F36 jutted from a loop of the target, a thiol-disulfide isomerase/thioredoxin, offering an aromatic ring between an acidic patch and a group of arginines.

Target sequence: MRQQPDGTGGARLDPTALGIGALGRRATLVQFSSAFCQPCRATRRILHEVSAMVAGVGHAEIDAEEHLGLVRELDIVRTPAVLVLDAAGREVGRAYGQPRTADVIAALGAAVAEGEEGEEGDPADGGGGAARAASPDSAPPPRD

Starting antibody Fv: VH: QITLKESGPTLVKPTQTLTLTCTVSGFSLTSARVHWIRQPPGKALEWLGVIFGAGLTRYNAAFMSRLTITKDNSKNQVVLTMNNMDPVDTATYYCARTAKLDLWFDYWGQGTLVTVSS VL: DIQMTQSPSSLSASVGDRVTITCKASQDIDIYVAWYQQKPGKAPKLLIYDASTRHTGVPDRFSGSGYGTDFTFTISSLQPEDIATYFCQQYSYSPLTFGQGTKLEIK

Predicted structure:
Amino acid sequence: MRQQPDGTGGARLDPTALGIGALGRRATLVQFSSAFCQPCRATRRILHEVSAMVAGVGHAEIDAEEHLGLVRELDIVRTPAVLVLDAAGREVGRAYGQPRTADVIAALGAAVAEGEEGEEGDPADGGGGAARAASPDSAPPPRD
Amino acid sequence: QITLKESGPTLVKPTQTLTLTCTVSGFSLTSARVHWIRQPPGKALEWLGVIFGAGLTRYNAAFMSRLTITKDNSKNQVVLTMNNMDPVDTATYYCARTAKLDLWFDYWGQGTLVTVSS
Amino acid sequence: DIQMTQSPSSLSASVGDRVTITCKASQDIDIYVAWYQQKPGKAPKLLIYDASTRHTGVPDRFSGSGYGTDFTFTISSLQPEDIATYFCQQYSYSPLTFGQGTKLEIK
């Protein structure tokens, strides 16, 4: 799975605008597919299995040929496309082509960890130190 | 209850243009895909093309030069137009619907036989 | 275009028999095969998709298997109402293509 930010980085995607139900509690795998696309059908199977394996992860599949405005807005350049959204609906990863299961799991792990760390909100991270340094250097910063 | 029904002429002369209408019920043409498929007597079915909910079309290259699929969402109608008919185009013509993004047909019309003969 | 070669073209069997029909694709199509039943004067009815998945409401006696180029459709115990023509369809590549069908009759 190759990560390819869309240039708007961190922008929130509204599930209603995507035409999907609700975001997954921890993360959402959004797949763009087309009808005459064998790798899209294989990707559907992979993402369904991964979302069933990891609690709080949703999988939504968007028909690219029925949502041309959205495709243009998000700069979806080919199918299959897989977007990884965090709990807040921000795009934190993107890949094109049929992914490997391991790469999807790794991307989800990163997305879930960032979201959960951001909720703790430890201000000392900014000054630390080790001082100083420890706060800015070793601990991941809080996220939204 | 989802239904599809083909209508149009049953006899067409060579060189004429065939126009068939598929009238659908129980679903919206803005959110579904409708295909045209034909079966010559004693032969395998042949896929002709599809019109998408958003209005895009895709055609079998073998028929693309003579084939147009259009629709009117408010009338629940999908229209097949096929130019320059020839006796080899004699077939039963079906409209059919695909489920979601897959290309297997969950609902079919009953079909209409079109004979092309002098 | 992907040619789907279906065999046999016709088949006669007794109630309770196991019936097997095959489709061979001219190139690798993964699992992307559907099987249909068509009774005379009726619209086709979807039985199996993705090589082996039964469509909703299809009896357990109908099954499918296969991968790549070789696909099999089986009726485990033939019933009188199974008289029909059966055909396969590939949907891995455009254009969509179909087998010529197998006409199944009861002895």

Numbering is sequential along each chain. All structures and effects on binding were computed rather than measured, and may be mistaken.

In the starting design, heavy-chain W47, R58 and L103 and light-chain S94 and L96 surrounded the target's F36. The heavy chain faced the target's E61, D63, E65 and E66 and reached its R44, while the light chain met its Q38, R41 and R45. Each mutant was made from the running best, initially this design, and compared with it.

Heavy-chain D102Y replaced a CDR-H3 aspartate that formed a salt bridge with the target's R44. Predicted affinity fell sharply. No reliable pose emerged, but losing the negative charge opposite the arginine, perhaps with crowding by the ring, was a likely cause.

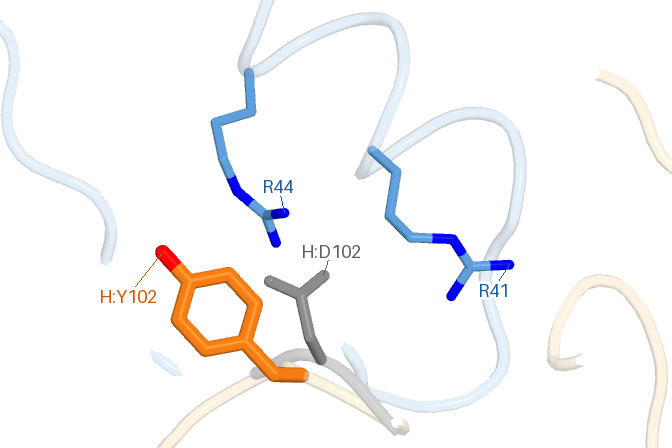
Heavy-chain D102Y is shown near target R41 and R44, with the old side chain gray, the new one orange and the target's residues blue. The close-ups each come from a single predicted structure, whose polar contacts are dashed; the text goes by what most predictions agree on, which may be fewer bonds.

Light-chain I31E changed a CDR-L1 isoleucine that rested against the target's R45. The edit was predicted to be harmful, and the complex could not be modelled with confidence. A glutamate might seem suited to an arginine, but light-chain D30 already paired with this one, so a second acid may have sacrificed packing for little return.

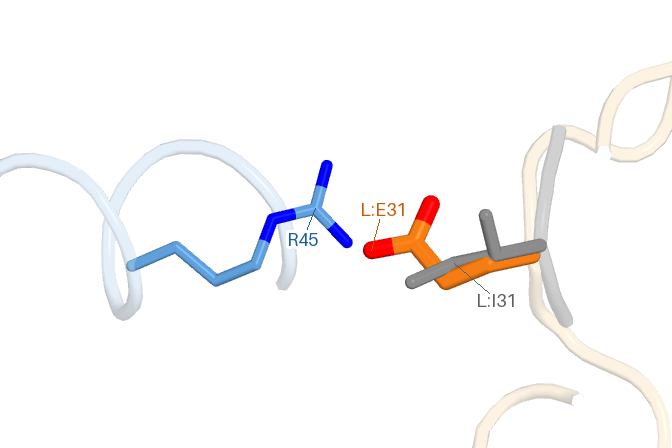
Light-chain I31E is shown beside target R45.

Heavy-chain F52N + light-chain S94Y altered a CDR-H2 ring lying against the target's E65 and a CDR-L3 serine touching its F36. This pair was predicted to be very damaging. The new contacts were uncertain. Asparagine may have covered too little surface, or tyrosine may have crowded F36, but the two effects were not separated.

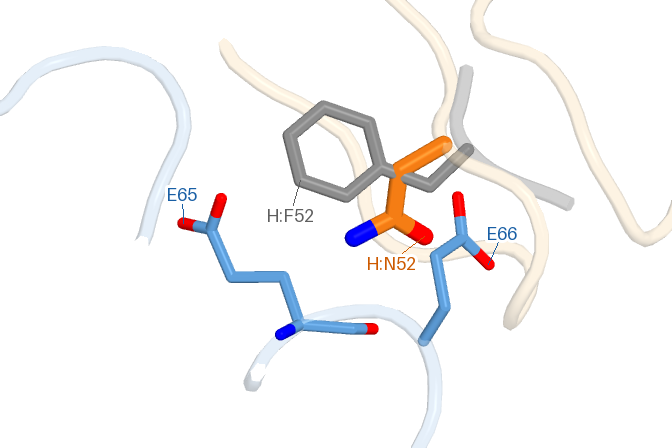
Heavy-chain F52N is shown with target E65 and E66.

In heavy-chain G53V + light-chain S94N + light-chain L96I, the original glycine hydrogen-bonded through its backbone to the target's E66, and both light-chain residues touched its F36. Predicted affinity was about unchanged, and the edits were not kept. The valine retained the backbone bond and added packing on E66, while the asparagine and isoleucine still met F36. These modest changes apparently preserved the existing fit.

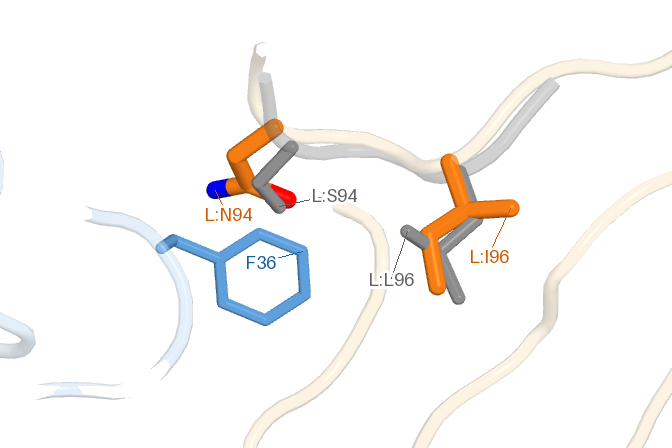
Light-chain S94N and L96I are shown around target F36.

Heavy-chain F52H + light-chain Y32Q + light-chain L96W replaced residues that lay against the target's E65, R41 and F36, respectively. A large fall in predicted affinity followed, with no dependable pose. Tryptophan may have been too big for the space beside F36, although either of the more polar replacements could also have cost packing.

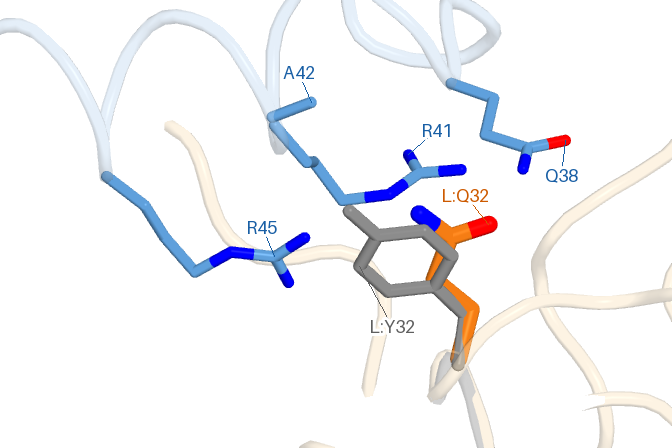
Light-chain Y32Q is shown with target Q38, R41, A42 and R45.

Next came heavy-chain L101Y + light-chain Y32N + light-chain S92T. The leucine had nestled against the target's S33, E61 and D63, the tyrosine had covered its R41, and the serine had hydrogen-bonded to its Q38. The combination was predicted to be harmful. With no trustworthy pose, the contacts could not show which edit was responsible.

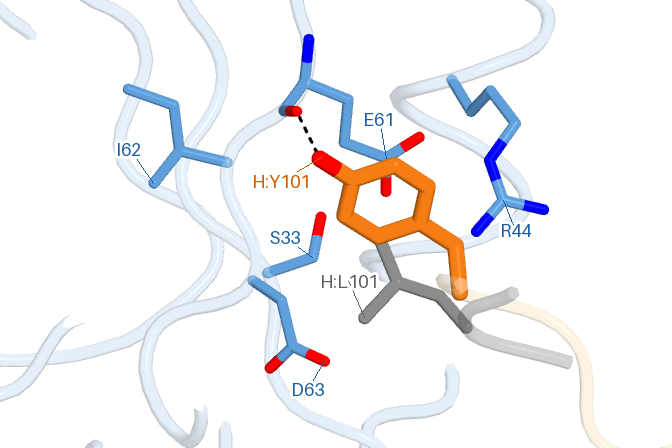
Heavy-chain L101Y is shown among target S33, R44, E61, I62 and D63.

Heavy-chain L103V + light-chain S92T changed the leucine against the target's A35 and F36, together with the serine bonded to its Q38. Predicted affinity fell, leaving the starting design as the running best. The pose was uncertain, but both replacements branch close to the backbone, which might have shortened the reach toward F36 or disturbed the hydrogen bond.

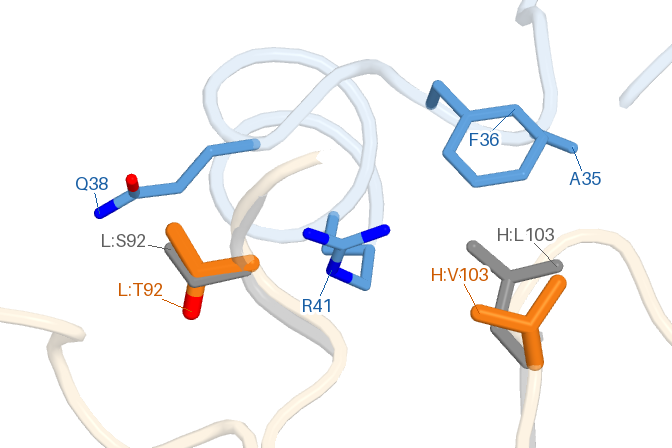
Light-chain S92T and heavy-chain L103V are shown with target A35, F36, Q38 and R41.

Heavy-chain F52M + light-chain Y32D replaced the rings resting on the target's E65 and R41. Predicted affinity rose, and this mutant became the running best. In a shifted pose, the aspartate stayed against R41 and added a salt bridge to it. The methionine touched both E65 and F36, and heavy-chain V50 also reached F36. Charge pairing and flexible nonpolar packing were both plausible contributors, though neither edit was tested alone.

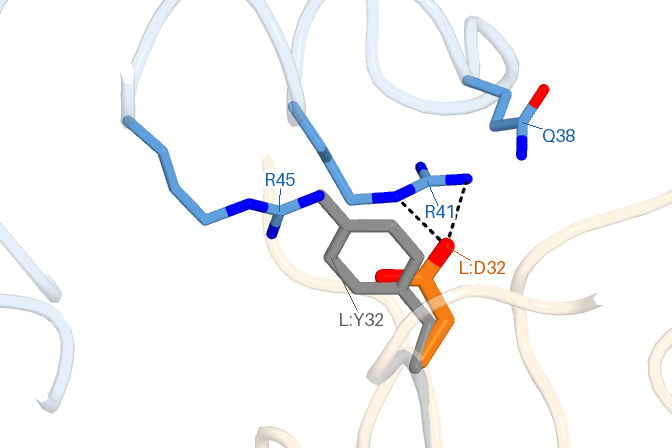
Light-chain Y32D is shown with target Q38, R41 and R45.

Heavy-chain G53Y put a large side chain on the CDR-H2 glycine whose backbone bonded to the target's E66. It was predicted to be advantageous and was carried forward. The tyrosine lay against E66 and the backbone bond disappeared, suggesting that the added contact surface more than repaid that loss.

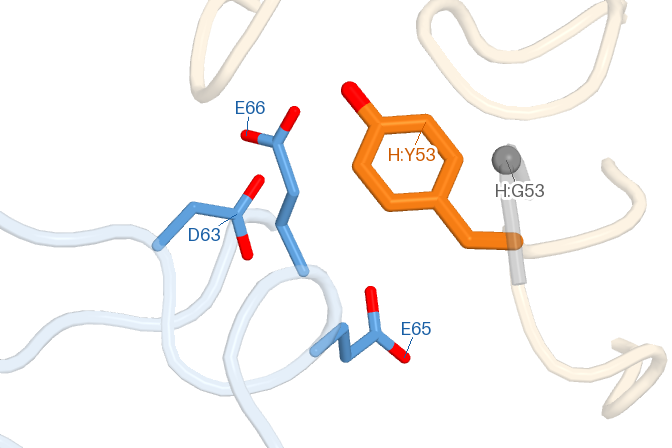
Heavy-chain G53Y is shown near target D63, E65 and E66.

Heavy-chain R33I + heavy-chain L103N + light-chain I31N spanned the site. In the running best, the CDR-H1 arginine formed salt bridges with the target's D63 and E65, the leucine touched its A35 and F36, and the isoleucine met its R45. The set was predicted to be severely damaging. The pose moved, heavy-chain I33 had no lasting contact, and heavy-chain N103 only grazed F36 and R41. Light-chain N31 hydrogen-bonded to R45 and heavy-chain D102 regained a bridge to R44, but these gains apparently could not offset the lost charge pairing and nonpolar cover.

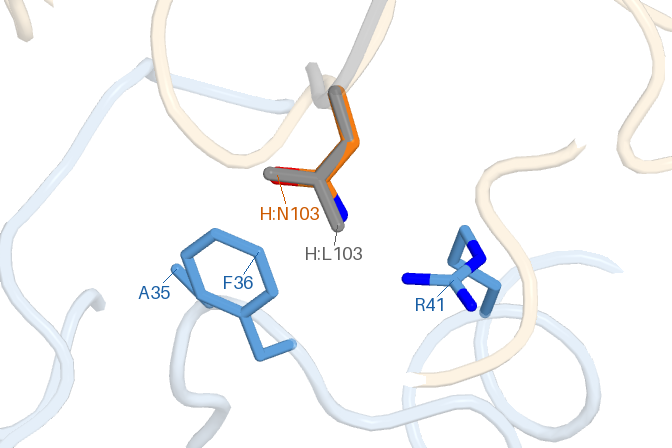
Heavy-chain L103N is shown with target A35, F36 and R41.

Heavy-chain R33K + heavy-chain Y53G + light-chain S92L changed that same arginine, the tyrosine on the target's E66, and a serine whose backbone by then bonded to its R41. Together they were predicted to be helpful, and all three entered the running best. The lysine bridged to the target's D63 and E66, the glycine recovered its backbone bond to E66, and the leucine settled against Q38.

As the pose shifted, heavy-chain L56 gained contact with the target's E65 and heavy-chain D102 bridged to R44. Heavy-chain V50 left F36, light-chain I31 left R45, and light-chain Y91 lost its backbone bond to R41. The benefit may have come from this overall rearrangement, so it did not show that glycine alone surpassed tyrosine.

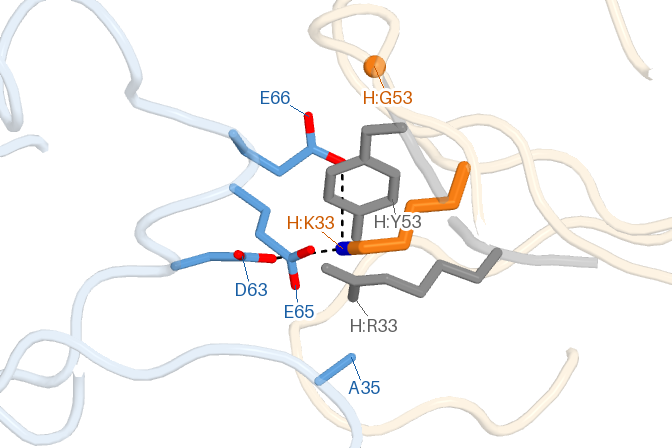
Heavy-chain R33K and Y53G are shown with target A35, D63, E65 and E66.

Heavy-chain A54K lengthened a CDR-H2 alanine that touched the target's E66 and L68 and made a backbone hydrogen bond to E66. Predicted affinity fell steeply. The lysine kept the E66 contacts but formed no salt bridge, and both it and heavy-chain L56 lost L68. The altered pose also broke the bridge from heavy-chain D102 to R44, despite adding packing on F36 and R45. The long side chain probably could not fit without displacing the antibody.

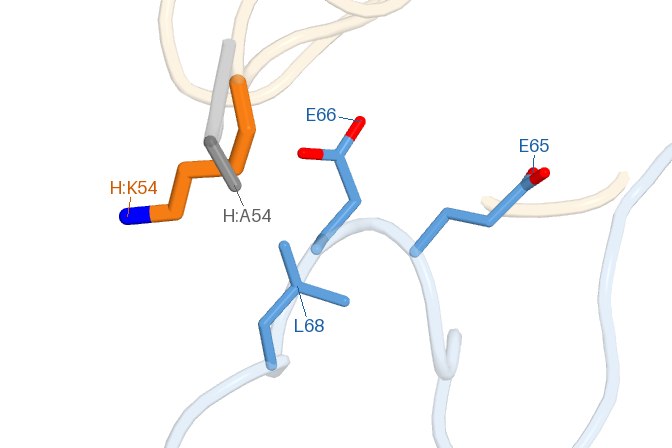
Heavy-chain A54K is shown beside target E65, E66 and L68.

Heavy-chain D102I + light-chain Y93N + light-chain S94N replaced the aspartate paired with the target's R44, a CDR-L3 tyrosine hydrogen-bonded to its Q38, and the serine on its F36. This mutant was predicted to be very harmful. The isoleucine found no stable partner and light-chain N93 merely brushed F36 and R41. Light-chain N94 still touched F36, and light-chain L92 gained a backbone bond to R41. The two lost polar contacts were the likeliest explanation.

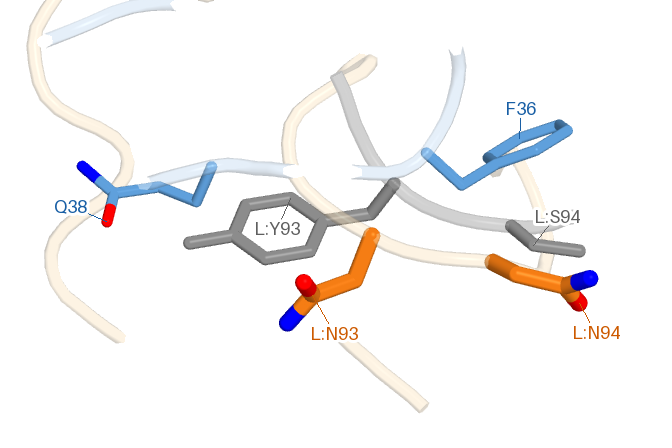
Light-chain Y93N and S94N are shown with target F36 and Q38.

Light-chain Y93N alone replaced the tyrosine bonded to the target's Q38. It was predicted to be highly damaging even without the other edits. The asparagine scarcely reached Q38 and R41, and the pose changed, adding some contacts with F36 and R41 but breaking the bridge between heavy-chain D102 and R44. The tyrosine's length probably mattered both for its own bond and for the antibody's orientation.

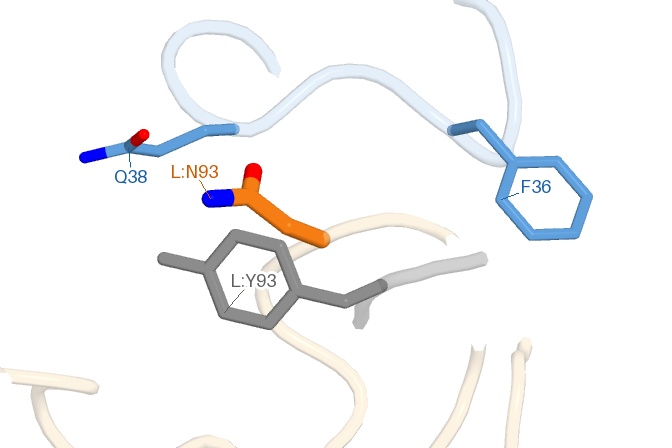
Light-chain Y93N is shown with target F36 and Q38.

Light-chain D50Q neutralized a CDR-L2 aspartate that had no persistent contact with the target. It was predicted to be harmless but offered no clear gain, and was not retained. The glutamine made only glancing contact with the target's R44, R143 and D144, consistent with a position at the rim of the interface.

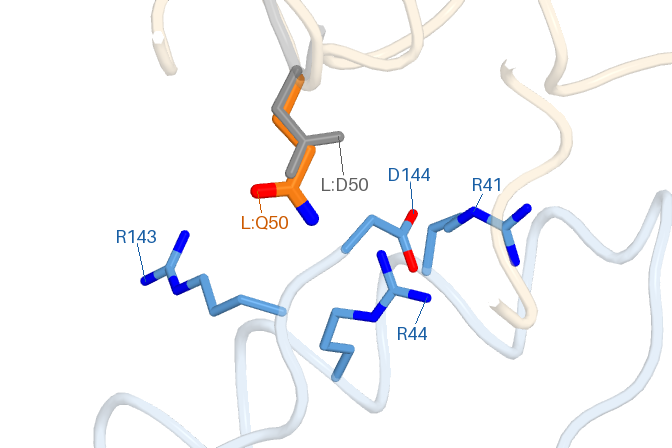
Light-chain D50Q is shown with target R41, R44, R143 and D144.

The overall best design carried heavy-chain R33K + heavy-chain F52M + light-chain Y32D + light-chain S92L, with heavy-chain position 53 back at glycine. Its predicted affinity was far above that of the start, and its interface was modelled with confidence.

Final antibody Fv: VH: QITLKESGPTLVKPTQTLTLTCTVSGFSLTSAKVHWIRQPPGKALEWLGVIMGAGLTRYNAAFMSRLTITKDNSKNQVVLTMNNMDPVDTATYYCARTAKLDLWFDYWGQGTLVTVSS VL: DIQMTQSPSSLSASVGDRVTITCKASQDIDIDVAWYQQKPGKAPKLLIYDASTRHTGVPDRFSGSGYGTDFTFTISSLQPEDIATYFCQQYLYSPLTFGQGTKLEIK

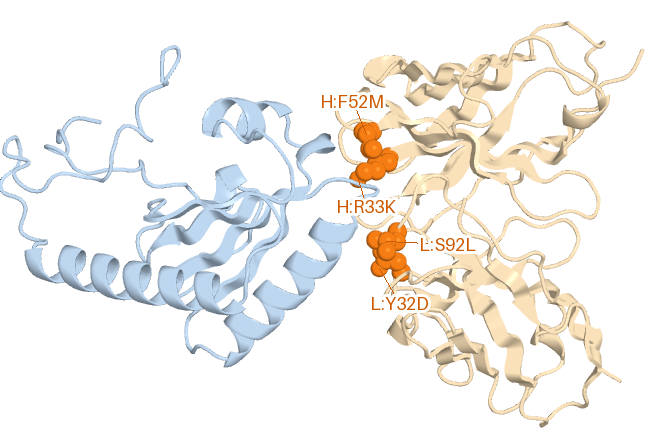
The final complex is shown with the target pale blue, the antibody pale orange and the side chains that differ from the start as orange spheres.

Overall, the predictions favored close packing around the target's F36, with complementary charges on either side. Heavy-chain W47, R58 and L103 and light-chain S94 and L96 enclosed the ring. Modest changes at the two light-chain positions were tolerated, whereas mutants that included a bulky aromatic there, or a shorter residue at heavy-chain 103, fared poorly.

The target's acidic patch suited positive heavy-chain K33 and R58, supported by nonpolar L56 and L101 and a small residue at 54 on the same chain. Heavy-chain 53 accepted several sizes. The target's R41, R44 and R45 paired with aspartates at light-chain 32, heavy-chain 102 and light-chain 30, respectively, while its Q38 met light-chain L92 and the long hydrogen-bonding side chain of Y93. All four retained edits, including heavy-chain M52, were favored only as parts of combinations. The clearest things to avoid, each predicted to weaken binding on its own, were tyrosine in place of the acid at heavy-chain 102, lysine at heavy-chain 54, glutamate at light-chain 31 and asparagine at light-chain 93.